Researcher: The target is an antibiotic biosynthesis monooxygenase from Frankiaceae: MSVTVIVKFVVDPTMFGEAHRERAAEFAAVSSDGKAQGCLHHRFVAGEDHVLAVDEWESVEAFQNFFANQTEIPGLMQAAGVSAPPEVSVYQSLNSADSF

The starting binder is a nanobody: QVQLQESGGGLVQAGGSLRLSCAASGRSFSILDMGWFRQAPGTEREFVAAITWATEYPYYADSVKGRFTISIDKAKNTVYLQMNSLKPEDTAVYYCAAQAFDDGGNLYLYWGQGTQVTVSS

Here is the predicted structure of the unmutated complex.
Amino acid sequence: MSVTVIVKFVVDPTMFGEAHRERAAEFAAVSSDGKAQGCLHHRFVAGEDHVLAVDEWESVEAFQNFFANQTEIPGLMQAAGVSAPPEVSVYQSLNSADSF
Amino acid sequence: QVQLQESGGGLVQAGGSLRLSCAASGRSFSILDMGWFRQAPGTEREFVAAITWATEYPYYADSVKGRFTISIDKAKNTVYLQMNSLKPEDTAVYYCAAQAFDDGGNLYLYWGQGTQVTVSS
Repeated sequence: MSVTVIVKFVVDPTMFGEAHRERAAEFAAVSSDGKAQGCLHHRFVAGEDHVLAVDEWESVEAFQNFFANQTEIPGLMQAAGVSAPPEVSVYQSLNSADSF
Repeated sequence: QVQLQESGGGLVQAGGSLRLSCAASGRSFSILDMGWFRQAPGTEREFVAAITWATEYPYYADSVKGRFTISIDKAKNTVYLQMNSLKPEDTAVYYCAAQAFDDGGNLYLYWGQGTQVTVSS
């Protein structure tokens, strides 16, 4: 049963966007590692004063194991202008006829 | 759930040092990260420092880098904040915070009750 995980980074979205482009290979390596460990879908979206990673994971356990033990994300995020650990929220999917 | 118990606050002269501690206790939890926020009267609560539990990666607000050091003792489920070269601007209530999973896989943000740090000139 998959879950949606929202990871909120308090950061200047312009600074993050620049780092995201300049370090694209590093971001791709992290996302590839996540995919190998049960990440089903991954994207970044920008707000006014934050960036969200909007993910789908096979399970909470898969996300927890990957994210808690990932050694490269904190340094990459700090280089992108993130100065605090992200706020993490986990959501169960609502199964309905209107889902696509 | 998780209870956070802070200690180590108090009154200190400018230039002095304090060490804050925060112990997490409770049943069947798994810490993702722990850290400290602070709030002075009439201001918003602001981030100070945090550390990831498994990998022990530290984060610091710019205002405290080089003066404060965060560390953990995993065996005691305790985070420490060593605060050196304290300034009157560091005066605030310091809150321990933790993101932790319960045994059902739910992730919660827990807060301590706060400890007062007062830095006098």

Where do they meet?

Modeller: The structures and binding effects described here are all computed, and none is an experimental measurement. Numbering runs sequentially along each chain, without an antibody scheme.

The target offers helical surfaces at V60 to N69 and P74 to Q78, a loop from S83 to P86, and a strand carrying V88. In the binder's CDR1, S30 hydrogen-bonds to target Q64, and L32 lies against F67 and A68. Binder D33, A50, Y59 and framework F47 gather around target P85. In CDR2, T55 meets target N69, while Y57 covers P74, G75 and Q78, hydrogen-bonding to the last. In CDR3, Q99 hydrogen-bonds to the target backbone at P86 and V88, F101 rests on V60 and Q64, and L107 touches V88.

Researcher: Taking the best design so far as the reference each time, what does D102P in CDR3 do?

Modeller: It is expected to reduce affinity. Neither aspartate nor proline holds a steady contact with the target, so the contacts don't explain this. Proline may restrict the loop's shape beside binder F101.

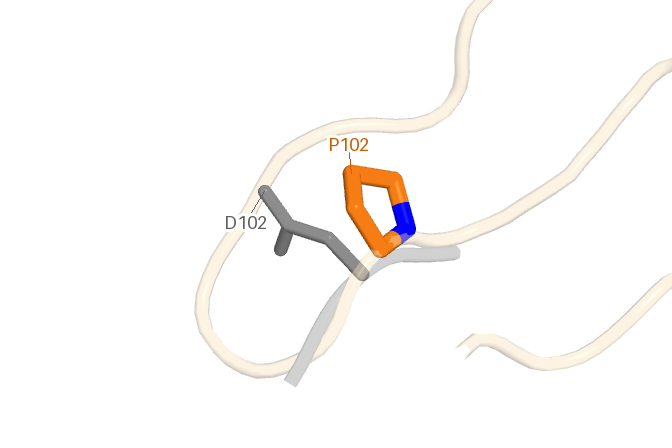
D102P, with the old side chain gray and the new one orange; target residues, blue in close-ups, are too distant to appear. Dashes in these pictures mark polar contacts in a single prediction; the description keeps to bonds found in a majority of the models.

Researcher: What about Q99R with G104L, both in CDR3?

Modeller: That mutant is predicted to bind far more weakly. It cannot be placed reliably on the target. Binder Q99 bonded to the target backbone, whereas G104 had no stable contact. A longer, charged arginine may fit that backbone poorly, but this pair doesn't separate the changes.

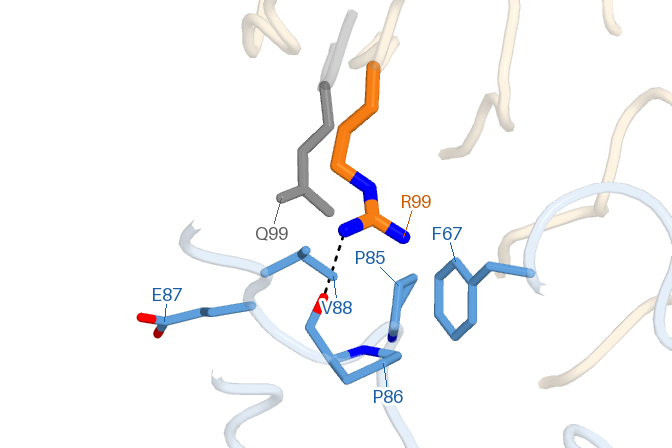
Q99R with target F67, P85, P86, E87 and V88.

Researcher: And E56G in CDR2?

Modeller: It is inferior by the score. Position 56 has no lasting target contact in either form, though binder S30 loses its hydrogen bond to target Q64. Glycine might loosen the loop that presents binder T55 and Y57.

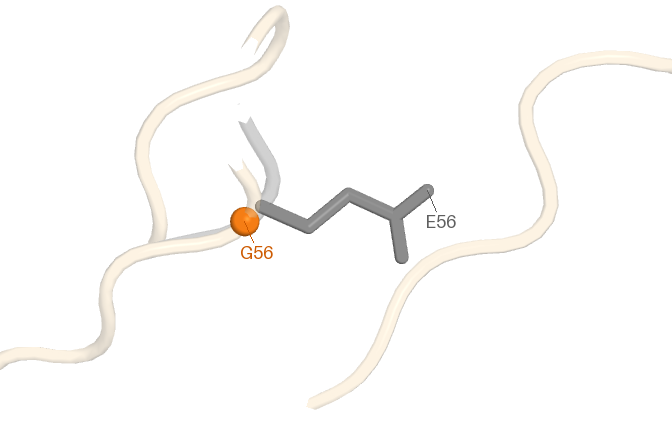
E56G, with no target residue near enough to draw.

Researcher: How does M34I in CDR1 fare with F101W in CDR3?

Modeller: This mutant is predicted to bind far more tightly and becomes the reference. Tryptophan keeps phenylalanine's contacts with target V60 and Q64 and also reaches F63 and V90, spanning helix and strand. Its larger ring plausibly buries more of this mostly nonpolar patch. Position 34 makes no steady contact before or after, but M34I could contribute indirectly. The gain comes despite losing binder S30's bond to Q64, so that bond appears dispensable.

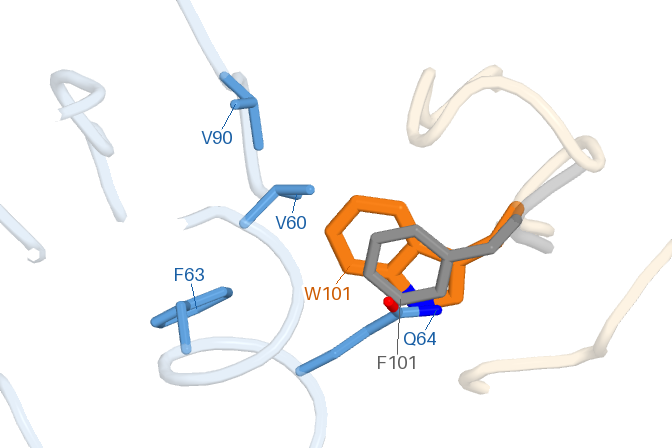
F101W with target V60, F63, Q64 and V90.

Researcher: What follows from A54N in CDR2?

Modeller: It is expected to enhance affinity and is carried forward. Like alanine, asparagine sits against target A68, and it adds a hydrogen bond to N69. An amide seems to suit this spot, where a small nonpolar residue adjoins a polar one.

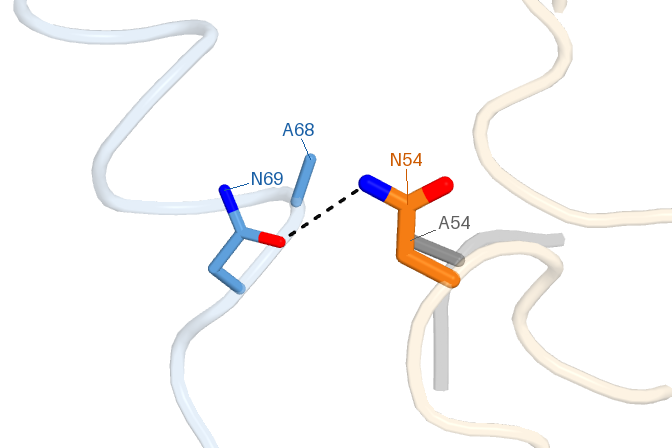
A54N beside target A68 and N69.

Researcher: What does G104L do alone?

Modeller: Predicted affinity is about the same, and the reference keeps glycine. Leucine finds no stable partner, although binder L32 picks up contact with target A68. This points to Q99R as the likelier problem in the earlier pair, albeit on a different background.

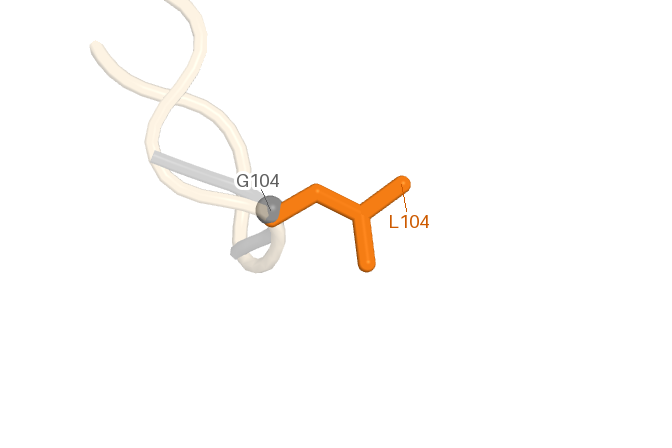
G104L, with no target residue within drawing range.

Researcher: Suppose D33E in CDR1 comes with T55I in CDR2.

Modeller: The pair is far inferior by the score. Glutamate gives up aspartate's contact with target P85, while isoleucine retains N69 and adds T71. The binder shifts: its F47 leaves target A84 and P85, and its A50 leaves P85. Binder F37 and Q99 now meet P85, and L32 meets A68, apparently without compensating. Either change could drive the rearrangement.

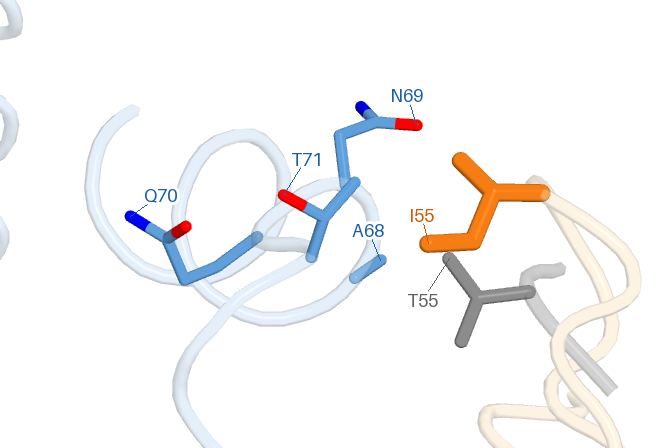
T55I with target A68, N69, Q70 and T71.

Researcher: And Q99R combined with D102P?

Modeller: Together they are expected to reduce affinity greatly. Arginine keeps the backbone bond to target P86 but loses that to V88, and P102 remains unengaged. Binder N106 gains contact and a backbone bond with V88, yet binder D33, N54 and Y59 lose their contacts with P85, A68 and Q78, respectively. Glutamine probably fits better, though D102P was already unfavorable alone.

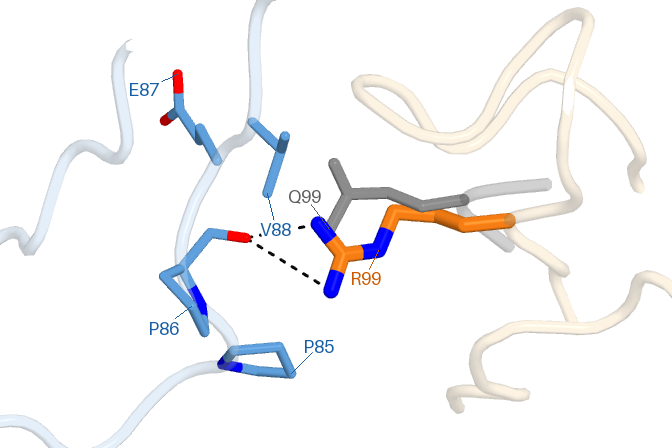
Q99R alongside target P85, P86, E87 and V88.

Researcher: What happens with T52Y in CDR2?

Modeller: The mutant is predicted to bind much more weakly. Threonine had no steady contact, whereas tyrosine touches target P74 and hydrogen-bonds to the Q70 backbone. But the binder moves, and despite further new contacts, its D33 loses target P85 and its F47 loses A84 and P85. I infer that accommodating the bulky ring disturbs a better fit around that loop.

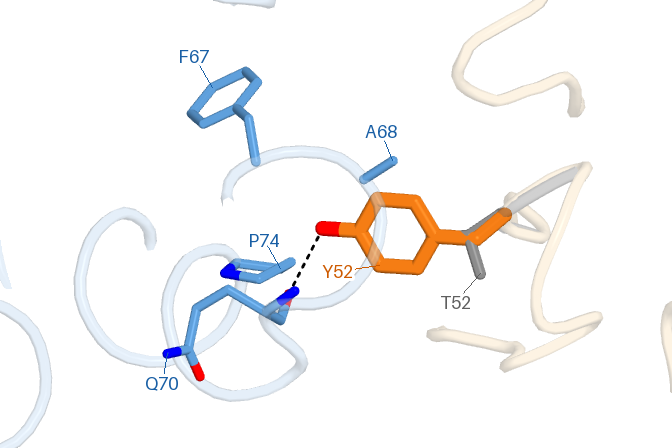
T52Y with target F67, A68, Q70 and P74, the old binder overlaid on the new pose.

Researcher: How about Y57S with W101F?

Modeller: These changes are expected to reduce affinity sharply. No dependable binding arrangement emerges. Serine probably cannot cover target P74, G75 and Q78 as tyrosine did, and phenylalanine previously fell short of F63 and V90. The starting binder did dock with F101, which casts suspicion on Y57S without isolating it.

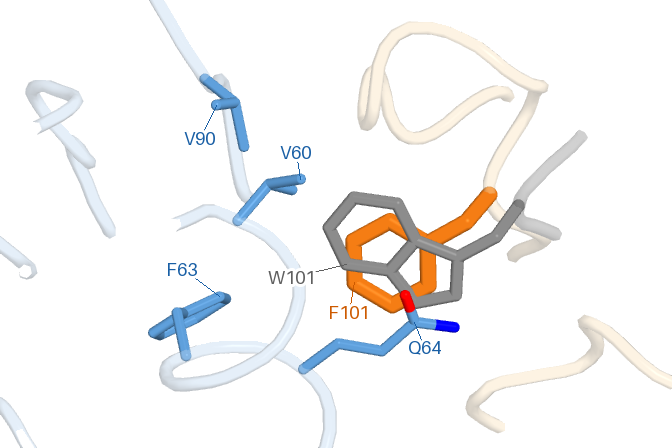
W101F with target V60, F63, Q64 and V90.

Researcher: And Y57G in CDR2 with L107A in CDR3?

Modeller: By the score this is far inferior, and its placement is too uncertain to assign contacts. Glycine removes the ring that lay along the target's P74 to Q78 helix, and alanine shortens the side chain facing V88. Either loss could matter on this evidence.

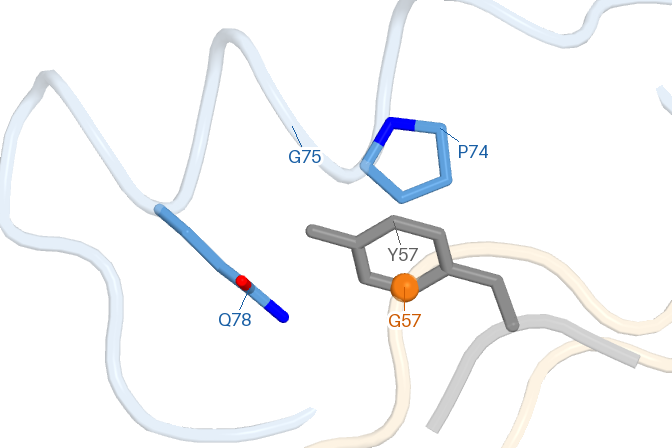
Y57G with target P74, G75 and Q78.

Researcher: What do D33T and T55S do together?

Modeller: That mutant is predicted to bind more weakly. Threonine at 33 still meets target P85, but serine at 55 exchanges the N69 contact for only a glancing approach to A68 and Q70. Binder Q99 also loses its bond to the V88 backbone. The methyl group of T55 may help seat CDR2, although D33T could share responsibility.

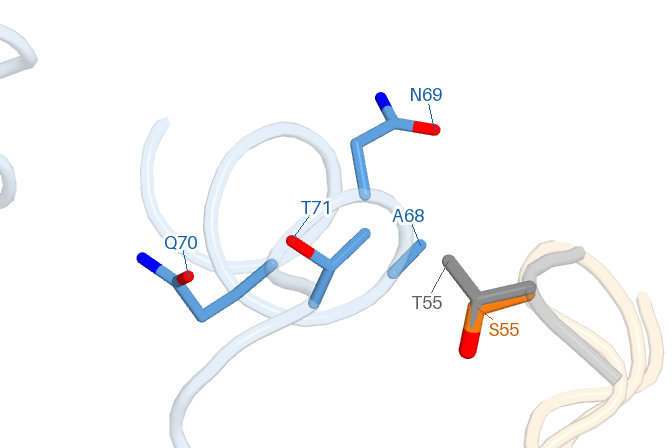
T55S near target A68, N69, Q70 and T71.

Researcher: What about Y59H in CDR2 plus G105W in CDR3?

Modeller: They are expected to reduce affinity substantially. The complex has no trustworthy predicted arrangement. In the reference, Y59 lies across target Q78, A84 and P85, while G105 just grazes V60. Histidine offers a smaller, more polar ring, and tryptophan may crowd its surroundings, but their effects can't be separated.

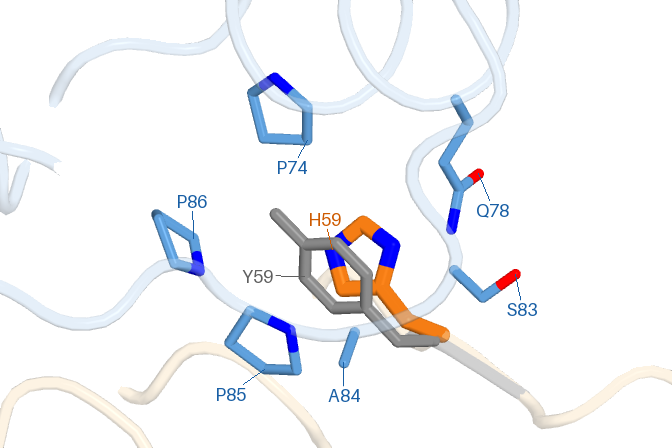
Y59H with target P74, Q78 and S83 to P86, the mutant overlaid on the earlier pose.

Researcher: How does L32A in CDR1 compare?

Modeller: It is predicted to bind far more weakly. Alanine loses leucine's contact with target F67, and the binder repositions. Its D33 and A50 leave target P85, and its Y57 loses the hydrogen bond to Q78, while contacts form elsewhere with target T71, Q78 and S83. Nonpolar reach toward F67 seems to hold the wider interface in place.

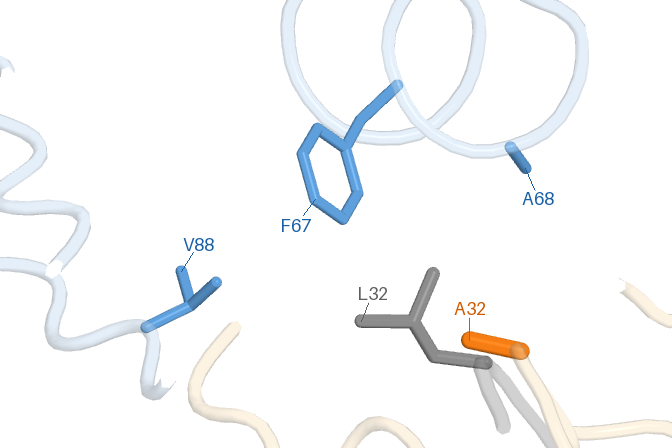
L32A with target F67, A68 and V88.

Researcher: And L107K in CDR3?

Modeller: That change is inferior by the score. Leucine touched target V88, whereas lysine settles on nothing, perhaps because its charge suits that nonpolar surface poorly. Binder W101 trades target V90 for V88, and binder N106 replaces Q99 in bonding to the V88 backbone. At target A68, binder L32 gains contact as N54 loses it.

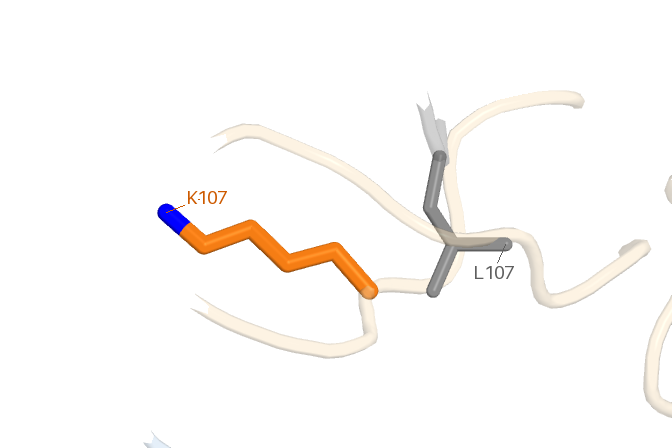
L107K, the old binder overlaid on the new pose, with no target residue close enough to show.

Researcher: What comes of L32M with L107A?

Modeller: The mutant is predicted to bind more tightly and becomes the reference. Methionine retains target F67 and extends to V88, which alanine at 107 still touches. Binder W101 also gains V88, and the backbone of binder P58 hydrogen-bonds to target Q78. A flexible methionine and a smaller neighbor may share the space around V88 better, though neither change is isolated. Since alanine is tolerated here, Y57G looks the likelier problem in its earlier pairing with L107A.

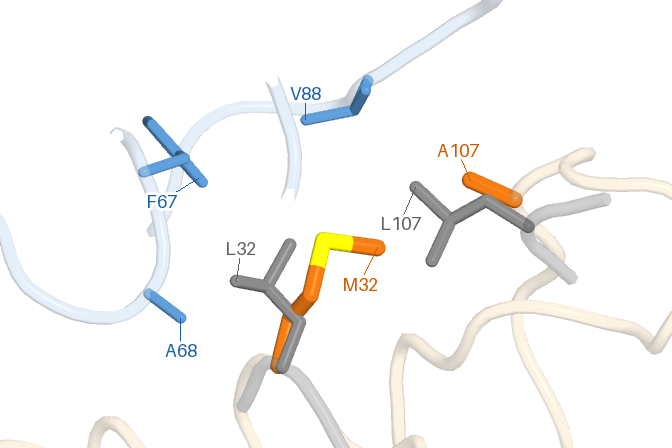
L32M and L107A with target F67, A68 and V88.

Researcher: What does N106G in CDR3 do?

Modeller: It is expected to reduce affinity greatly. Asparagine only brushed target V90, and glycine forms a main-chain hydrogen bond with the V88 backbone. However, binder W101 loses target V60, V88 and V90. The more flexible loop probably rearranges, gaining a bond at the cost of more valuable nonpolar contact.

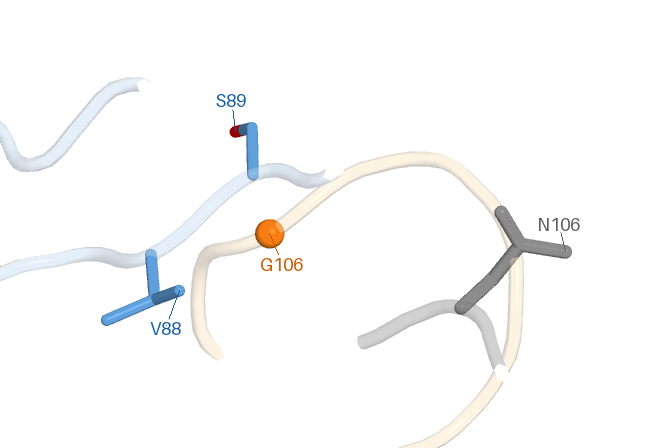
N106G with target V88 and S89, the old binder overlaid on the new pose.

Researcher: Which design is best overall?

Modeller: The one carrying L32M, M34I, A54N, F101W and L107A. It is far superior to the start by the score, and its interface is confidently predicted: QVQLQESGGGLVQAGGSLRLSCAASGRSFSIMDIGWFRQAPGTEREFVAAITWNTEYPYYADSVKGRFTISIDKAKNTVYLQMNSLKPEDTAVYYCAAQAWDDGGNAYLYWGQGTQVTVSS

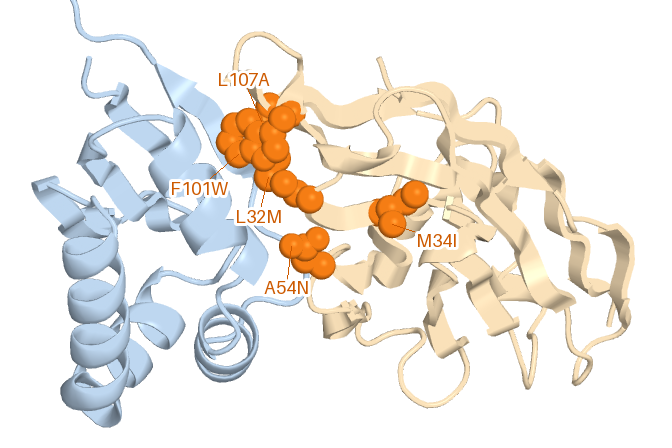
The whole final complex, with the target pale blue, the binder pale orange and side chains that differ from the start as orange spheres.

Researcher: So what does this target want from a binder?

Modeller: The predictions favor nonpolar coverage between the target's helix and strand. That means a large aromatic, W101, against target V60, F63, Q64, V88 and V90, and a long hydrophobic side chain at 32 reaching F67. The best combination seen pairs M32 with a small A107 beside target V88.

They also favor keeping binder D33, F47, A50 and Y59 around target P85, with Y57's ring along the P74 to Q78 helix. Among polar residues, they prefer Q99's amide facing the target backbone at P86 and V88, and N54 and T55 beside target A68 and N69, although N54's hydrogen bond is not evident in the final complex.

They disfavor alanine at binder position 32, a bulky ring at 52, lysine at 107, proline at 102, and glycine at 56 or 106. Arginine at 99 and small residues at 57 also look unfavorable, though they appear only in paired changes. A new contact tends to help the prediction when the fit around target P85 and binder W101 survives it.